# Reading a nanobody interface on a bacterial nucleotidyltransferase domain

The target is a bacterial protein containing a nucleotidyltransferase domain. Its binding site spans a helical face, neighboring strands and loops, mixing acidic and hydrophobic side chains.

Target sequence: MPEIVEKIKTDLKKSLDKIYADKLKRLILFGSYARGDARSDSDMDFLVVLDIKDSELNVYDEISRMNDDVYDLVLEHEVTISVVPISEEKYQYSIMPFIVNARNEGIAA

Starting nanobody: QVQLQESGGGLVQAGGSLRLSCAVSGIIIFDFQIYWYRQAPGKQRELVAIISPDGKVRYADSAKGRFTISRDNTKNTVYLQMDNLKPEDTAVYYCNAKFLILSYWGQGTQVTVSS

Folding the sequences together gives this model.
Amino acid sequence: MPEIVEKIKTDLKKSLDKIYADKLKRLILFGSYARGDARSDSDMDFLVVLDIKDSELNVYDEISRMNDDVYDLVLEHEVTISVVPISEEKYQYSIMPFIVNARNEGIAA
Amino acid sequence: QVQLQESGGGLVQAGGSLRLSCAVSGIIIFDFQIYWYRQAPGKQRELVAIISPDGKVRYADSAKGRFTISRDNTKNTVYLQMDNLKPEDTAVYYCNAKFLILSYWGQGTQVTVSS
Repeated sequence: MPEIVEKIKTDLKKSLDKIYADKLKRLILFGSYARGDARSDSDMDFLVVLDIKDSELNVYDEISRMNDDVYDLVLEHEVTISVVPISEEKYQYSIMPFIVNARNEGIAA
Repeated sequence: QVQLQESGGGLVQAGGSLRLSCAVSGIIIFDFQIYWYRQAPGKQRELVAIISPDGKVRYADSAKGRFTISRDNTKNTVYLQMDNLKPEDTAVYYCNAKFLILSYWGQGTQVTVSS
């Protein structure tokens, strides 16, 4: 795992722990960076698994809550970062391909 | 088919201005975060500006006070107004639209600033 990827994982985890505390269940790196086939124009993709009932989780609100910290990391490291908030229920049981891939090949932060 | 088409680049003298456009088709940008990046030959791609779906903006230090990012959701288009251009602004400029796992890039537009 490249040193910059580990730094971003650590820093993002710290930021999200401050925002969510006990509600942050998992932070999972997935996609090309987790597989090891990332290119210079690839996004770092993170699944943000939250202890929020799926029926109460508003994706737009959660992205808005994280955006300042994500943008700070993007500006600092010159790496594009995507965050995908989901419920624990969706992480555990969804058959959506990207979630299945994150469960199977994702790297916990 | 999603396409991001940058335009508005060209050759300009130092101190001049250009307005870049990123016209988007195949998706509606309403919920998308939009980024402008640039890349000069032999250098890493660098972030220039960010605009959120709700209109909040962020700029790299190199762009602050000179560049303005804006969005027009009714035209499905994002803009980068670049004022007081310097030779070091010479690069290919790319727009990028992100939402969740979705990430789309344009092909880029060349900006060349002569001294």

Numbering runs sequentially along each chain, without an antibody numbering scheme. All structures and binding effects here are computed, not measured. Each round alters the current lead, the best nanobody so far, beginning with the starting design.

## CDR3 and its CDR2 neighbors

Round 1: what does F99V do in CDR3?

Prediction: The variant ranks far lower. F99 rests against target Y60, and with valine the nanobody has no reliable placement. A short, branched side chain probably cannot replace the ring's broad contact.

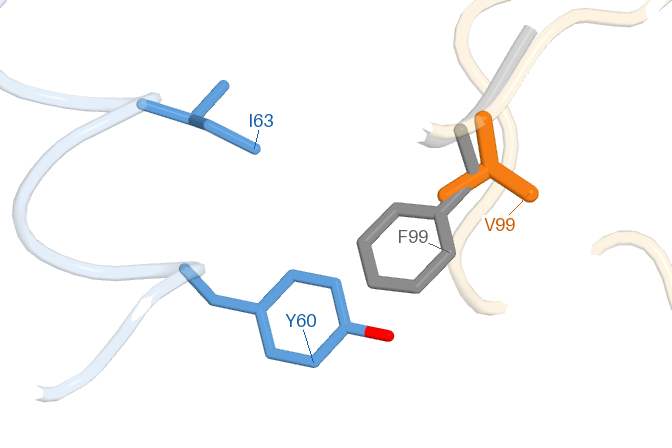
F99V beside target Y60 and I63, with the old side chain gray, the new one orange and target residues blue. These views use one predicted model apiece and draw its polar contacts as dashes; only those that persist from model to model count as bonds in the text.

Round 2: how does I50D+L100A, spanning CDR2 and CDR3, fare?

Prediction: It ranks much lower, with no dependable binding geometry. I50 lies against target Y71, and L100 against target V59 and V84. Both changes remove hydrophobic surface, and aspartate adds charge near an acidic helix, so either could be responsible.

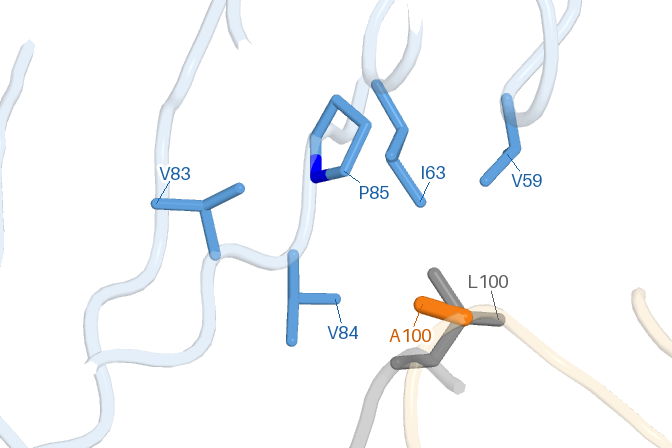
L100A among target V59, I63, V83, V84 and P85.

Round 3: what about S52N+I101V in the same loops?

Prediction: The pair ranks far lower and leaves the complex uncertain. S52 only grazes target Y71, while I101 meets target F30 and F98. Asparagine may crowd the first spot, or valine may underfill the second.

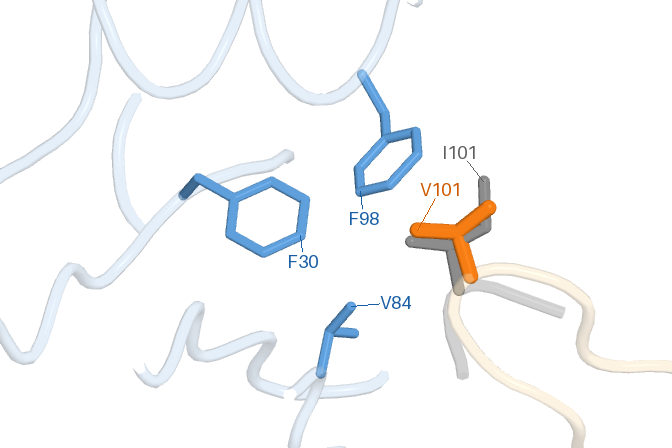
I101V near target F30, V84 and F98.

Round 4: how does L100Q play out in CDR3?

Prediction: The ranking is about level, so the lead stays. Glutamine keeps leucine's contact with target V59 but loses V84. Its carbon stem may supply enough packing despite the polar tip.

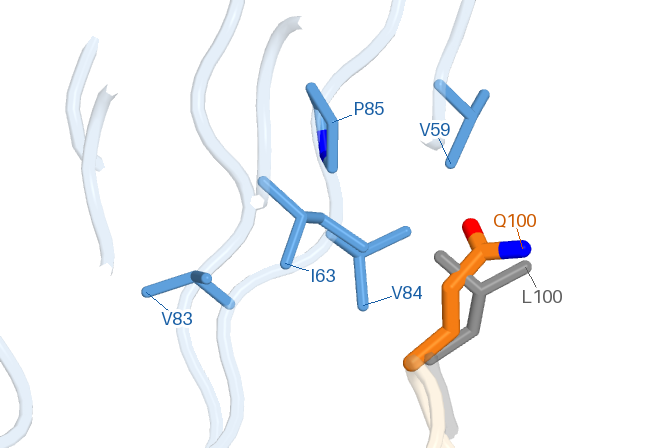
L100Q with target V59, I63, V83, V84 and P85.

## The helical face and adjoining strands

Round 5: what follows from D54E in CDR2?

Prediction: This change ranks higher and becomes the current lead. D54 has no lasting target contact, whereas E54 hydrogen-bonds to target S64. The extra methylene likely brings the same charge within reach. Nanobody K98 also gains contact with target S82.

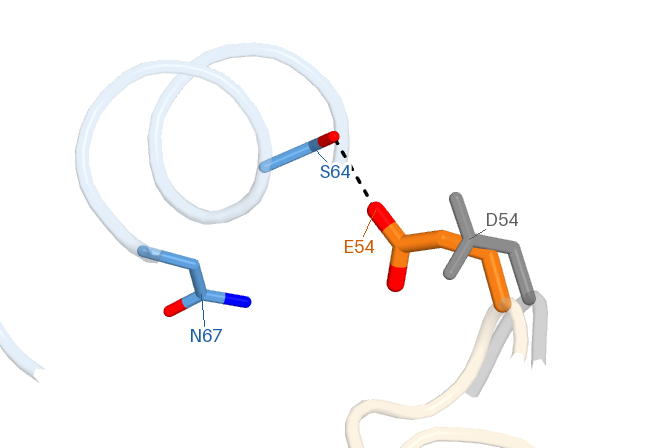
D54E beside target S64 and N67.

Round 6: what happens with L100G in CDR3?

Prediction: It ranks far below the lead. L100 now sits against target I63 and V84, and with glycine no convincing complex emerges. Unlike glutamine, glycine offers no side chain to fill the space, and it may also loosen the loop.

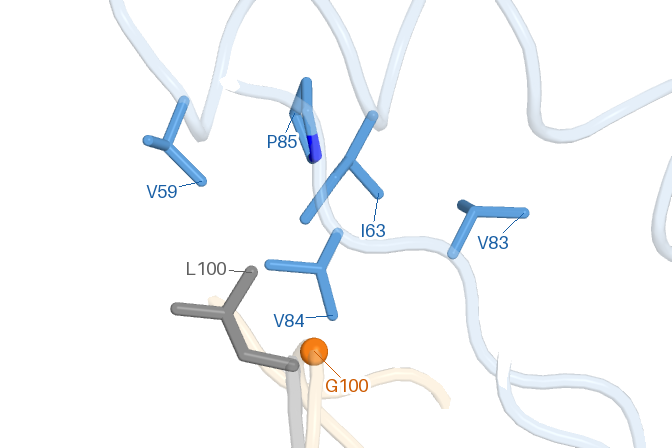
L100G amid target V59, I63, V83, V84 and P85.

Round 7: how does R58K+K98R, in CDR2 and CDR3, compare?

Prediction: The swap ranks higher, and both changes carry forward. K58 preserves arginine's salt bridges to target D68 and D72 and its packing against Y71 and L75. R98 retains the target D43 salt bridge and T80 contact, and hydrogen-bonds to S82, which lysine only touched. Nanobody S103 loses its hydrogen bond to target D43. Arginine's broad polar head may help at 98, but neither change is tested alone.

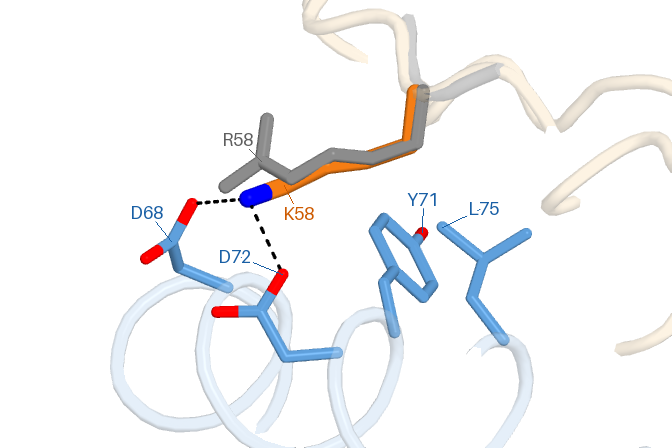
R58K facing target D68, Y71, D72 and L75.

Round 8: where does Q33E+I101L, in CDR1 and CDR3, land?

Prediction: It ranks higher and takes over as lead. E33 keeps glutamine's packing and hydrogen bond with target Y71. L101 retains target F30 and F98 and adds D45 and V84, perhaps because leucine branches farther from the backbone. Nanobody E54 and K56 gain hydrogen bonds to target N67, and K56 to the S64 backbone. Meanwhile, nanobody L47 loses target V74, and F99 loses target I63. The credit belongs to the pair.

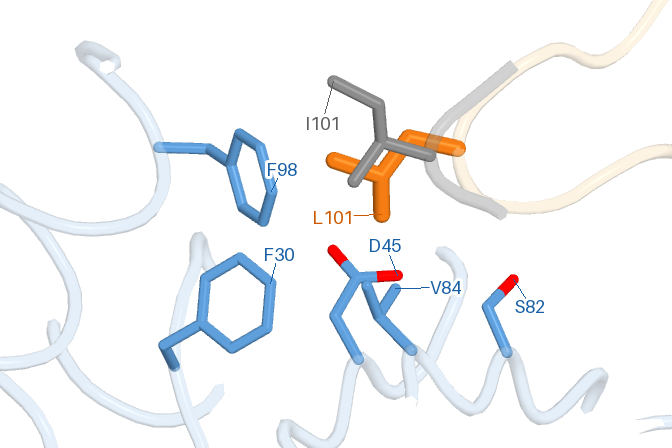
I101L surrounded by target F30, D45, S82, V84 and F98.

## The rim of the interface

Round 9: what does Y59F do in CDR2?

Prediction: The ranking hardly moves, and the lead is kept. Either ring only brushes target L75, suggesting that the hydroxyl contributes little.

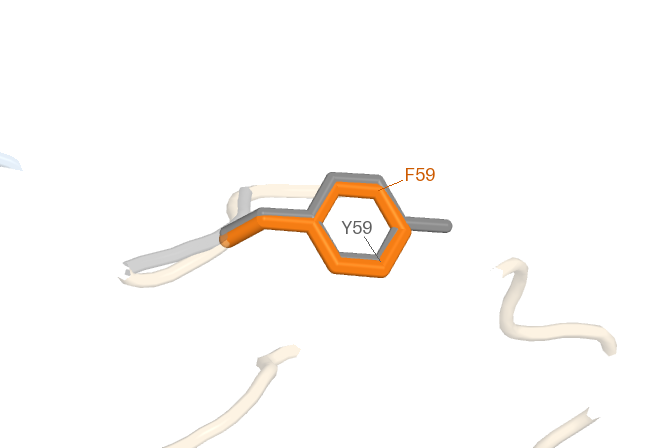
Y59F, with no target residue close enough to draw.

Round 10: and F32Y in CDR1?

Prediction: It ranks about the same and is not adopted. Neither residue touches the target consistently, so the added hydroxyl has no evident partner there.

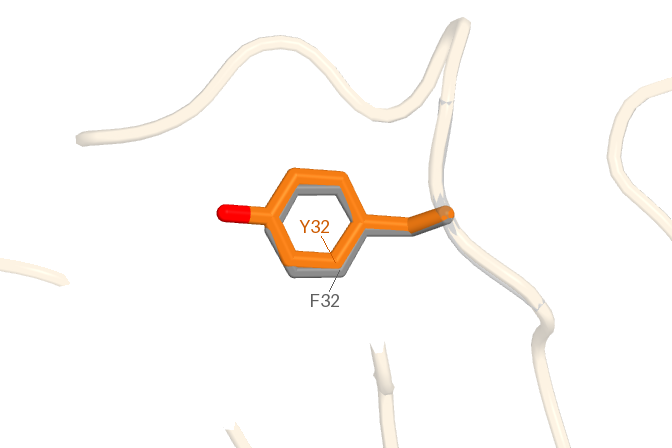
F32Y, with no target residue near enough to show.

Round 11: how does Y35I+Y59L, in CDR1 and CDR2, fare?

Prediction: This variant ranks much lower. Position 35 loses its glancing contact with target Y71 and V74, while 59 still skims target L75. Such small differences do not explain the drop, though the rings might support the nanobody's own structure.

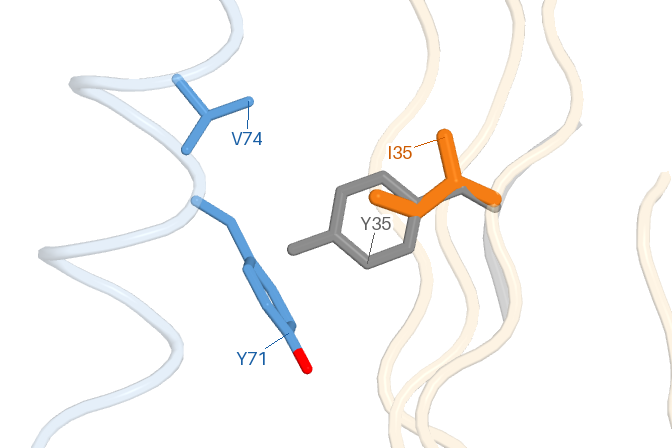
Y35I near target Y71 and V74.

## The loops around target Y60 and Y71

Round 12: what comes of K56R+L100G in CDR2 and CDR3?

Prediction: Together they rank far lower. R56 keeps the hydrogen bond to the target S64 backbone but loses N67. G100 gives up leucine's packing against target V59, I63 and V84 and its backbone hydrogen bond to S82, leaving only faint contacts.

Nanobody E33 and E54 also lose hydrogen bonds to target Y71 and N67, respectively. New contacts from nanobody P53 and E54 to target Y60, and from F99 to target I63, evidently do not compensate. Given round 6, glycine is the likelier cause.

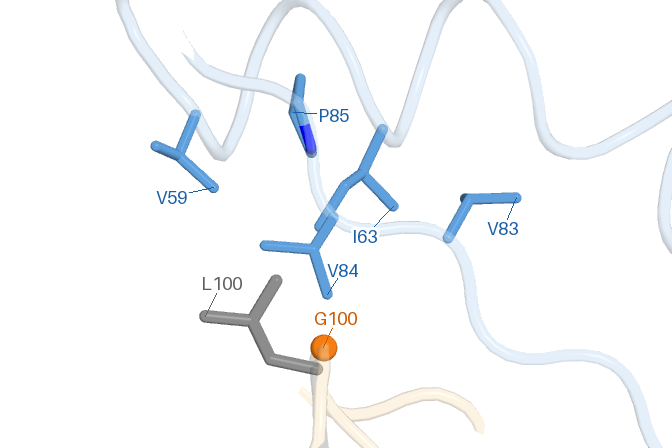
L100G beside target V59, I63, V83, V84 and P85.

Round 13: what about R98T+F99W in CDR3?

Prediction: The design ranks far lower and cannot be placed reliably. Threonine lacks the charge and reach with which R98 engages target D43, T80 and S82. Tryptophan may also be too bulky where F99 meets target Y60.

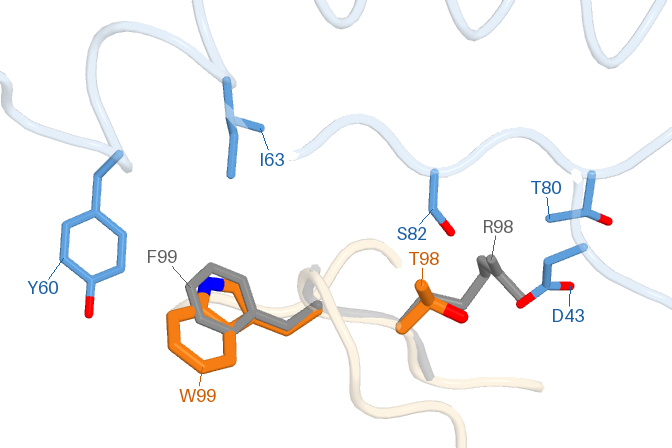
R98T+F99W laid onto the earlier design's pose, with target D43, Y60, I63, T80 and S82.

Round 14: how does P53M perform in CDR2?

Prediction: It ranks roughly even, leaving the lead in place. Proline barely reaches target Y71, while methionine settles against target Y60 and I63. Nanobody K58 trades packing with target L75 for D68. Losing proline's rigidity may offset the added contact.

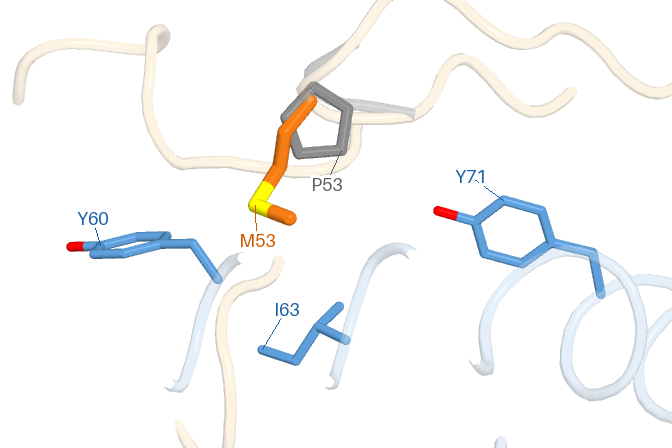
P53M near target Y60, I63 and Y71.

Round 15: what is the effect of I50A+Y59V in CDR2?

Prediction: The ranking falls far lower, and the binding geometry becomes uncertain. Alanine probably leaves a gap where I50 meets target Y71, but losing the ring at 59, beside target L75, could matter too.

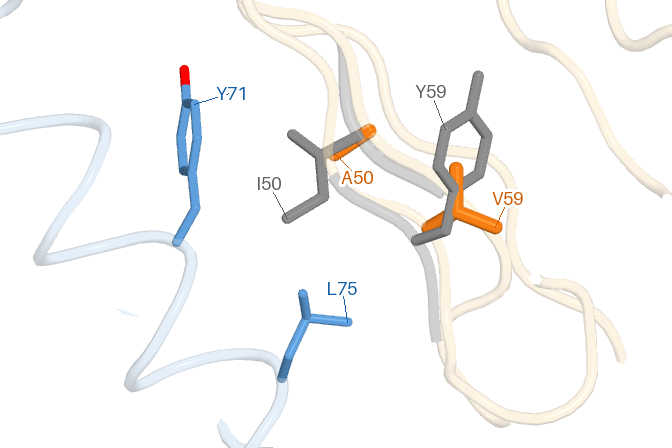
I50A+Y59V laid onto the earlier design's pose, with target Y71 and L75.

Round 16: how does I50Y+Y59H compare at those positions?

Prediction: This pair ranks far lower, with no trustworthy placement. Tyrosine may crowd target Y71, while histidine makes the ring near target L75 smaller and more polar. Every replacement of I50 comes with another change, so a need for isoleucine remains an inference.

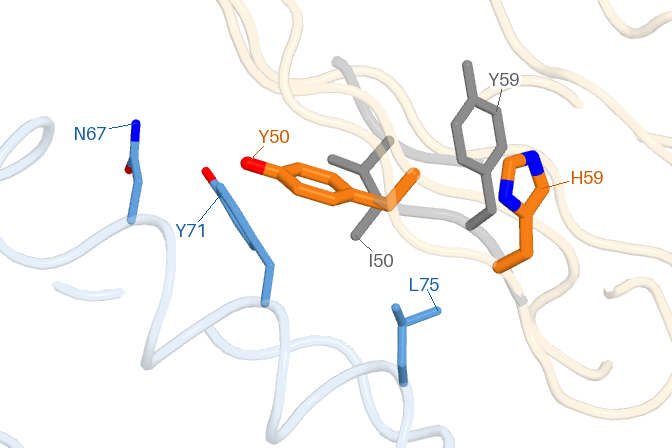
I50Y+Y59H with target N67, Y71 and L75.

Round 17: what does D31N do in CDR1?

Prediction: It ranks higher and becomes the current lead. Both side chains lie against target Y60, so contacts do not explain the gain. Shedding a negative charge near an acidic target may help.

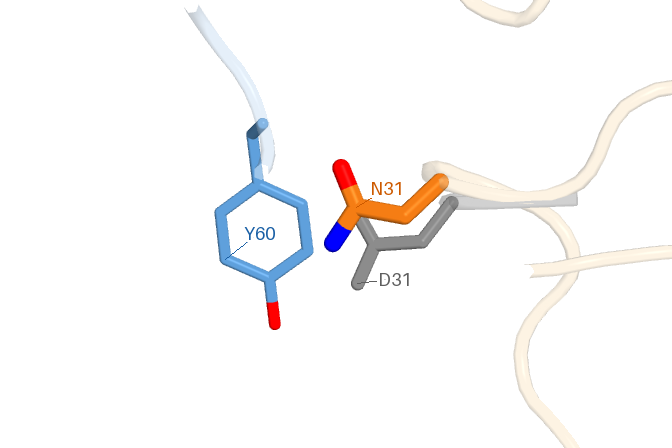
D31N beside target Y60.

Round 18: what happens with N31F+S52Y in CDR1 and CDR2?

Prediction: The variant ranks much lower and lacks a credible docked arrangement. N31 and S52 already touch target Y60 and Y71, respectively, so a large ring may overfill either space.

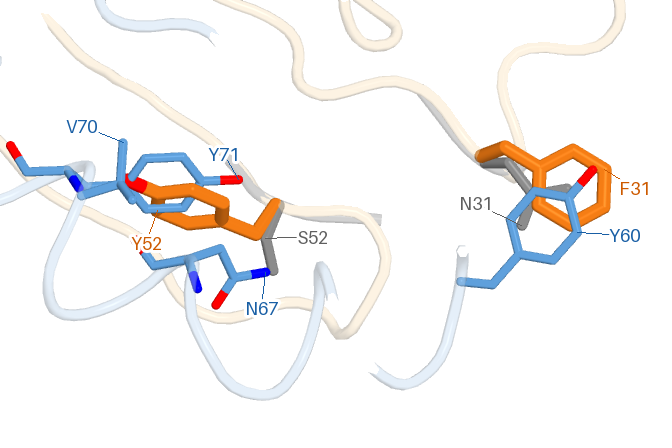
S52Y+N31F laid onto the earlier design's pose, with target Y60, N67, V70 and Y71.

## The whole interface

The best design is the round 17 lead, carrying D31N+Q33E+D54E+R58K+K98R+I101L. It ranks far higher than the start, and its interface is predicted with confidence.

Final nanobody: QVQLQESGGGLVQAGGSLRLSCAVSGIIIFNFEIYWYRQAPGKQRELVAIISPEGKVKYADSAKGRFTISRDNTKNTVYLQMDNLKPEDTAVYYCNARFLLLSYWGQGTQVTVSS

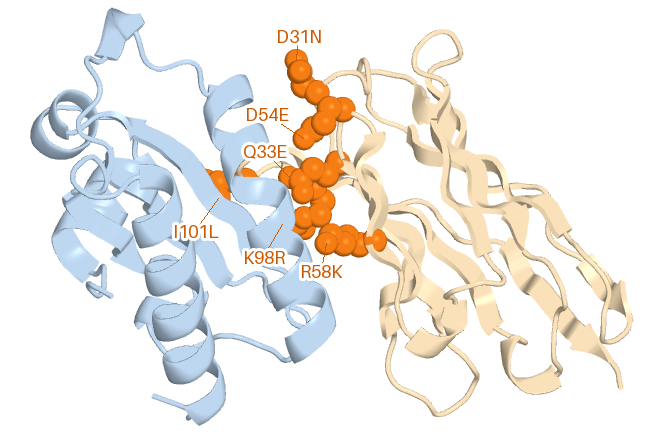
The final complex, with the target pale blue, the nanobody pale orange and side chains that differ from the start as orange spheres.

The predictions favor a hydrophobic CDR3: F99 against target Y60 and I63, L100 against target V59, I63 and V84, and L101 against target F30, V84 and F98. Position 100 also tolerates glutamine in the starting design.

Around target Y71, they favor nanobody I50, a small S52 and a hydrogen-bonding E33. Long, positive side chains at 58 and 98 meet target D68, D72 and D43, while nanobody E54 and K56 hydrogen-bond to target S64 and N67. Neutral asparagine suits 31, and framework Y37 and L47 complete the interface at target T80, L75 and E78.

The clearest changes to avoid are valine at 99 and glycine at 100. Paired changes also argue, less certainly, against replacing I50, removing the charge at 98, dropping the rings at 35 and 59, or adding bulky rings at 31 and 52.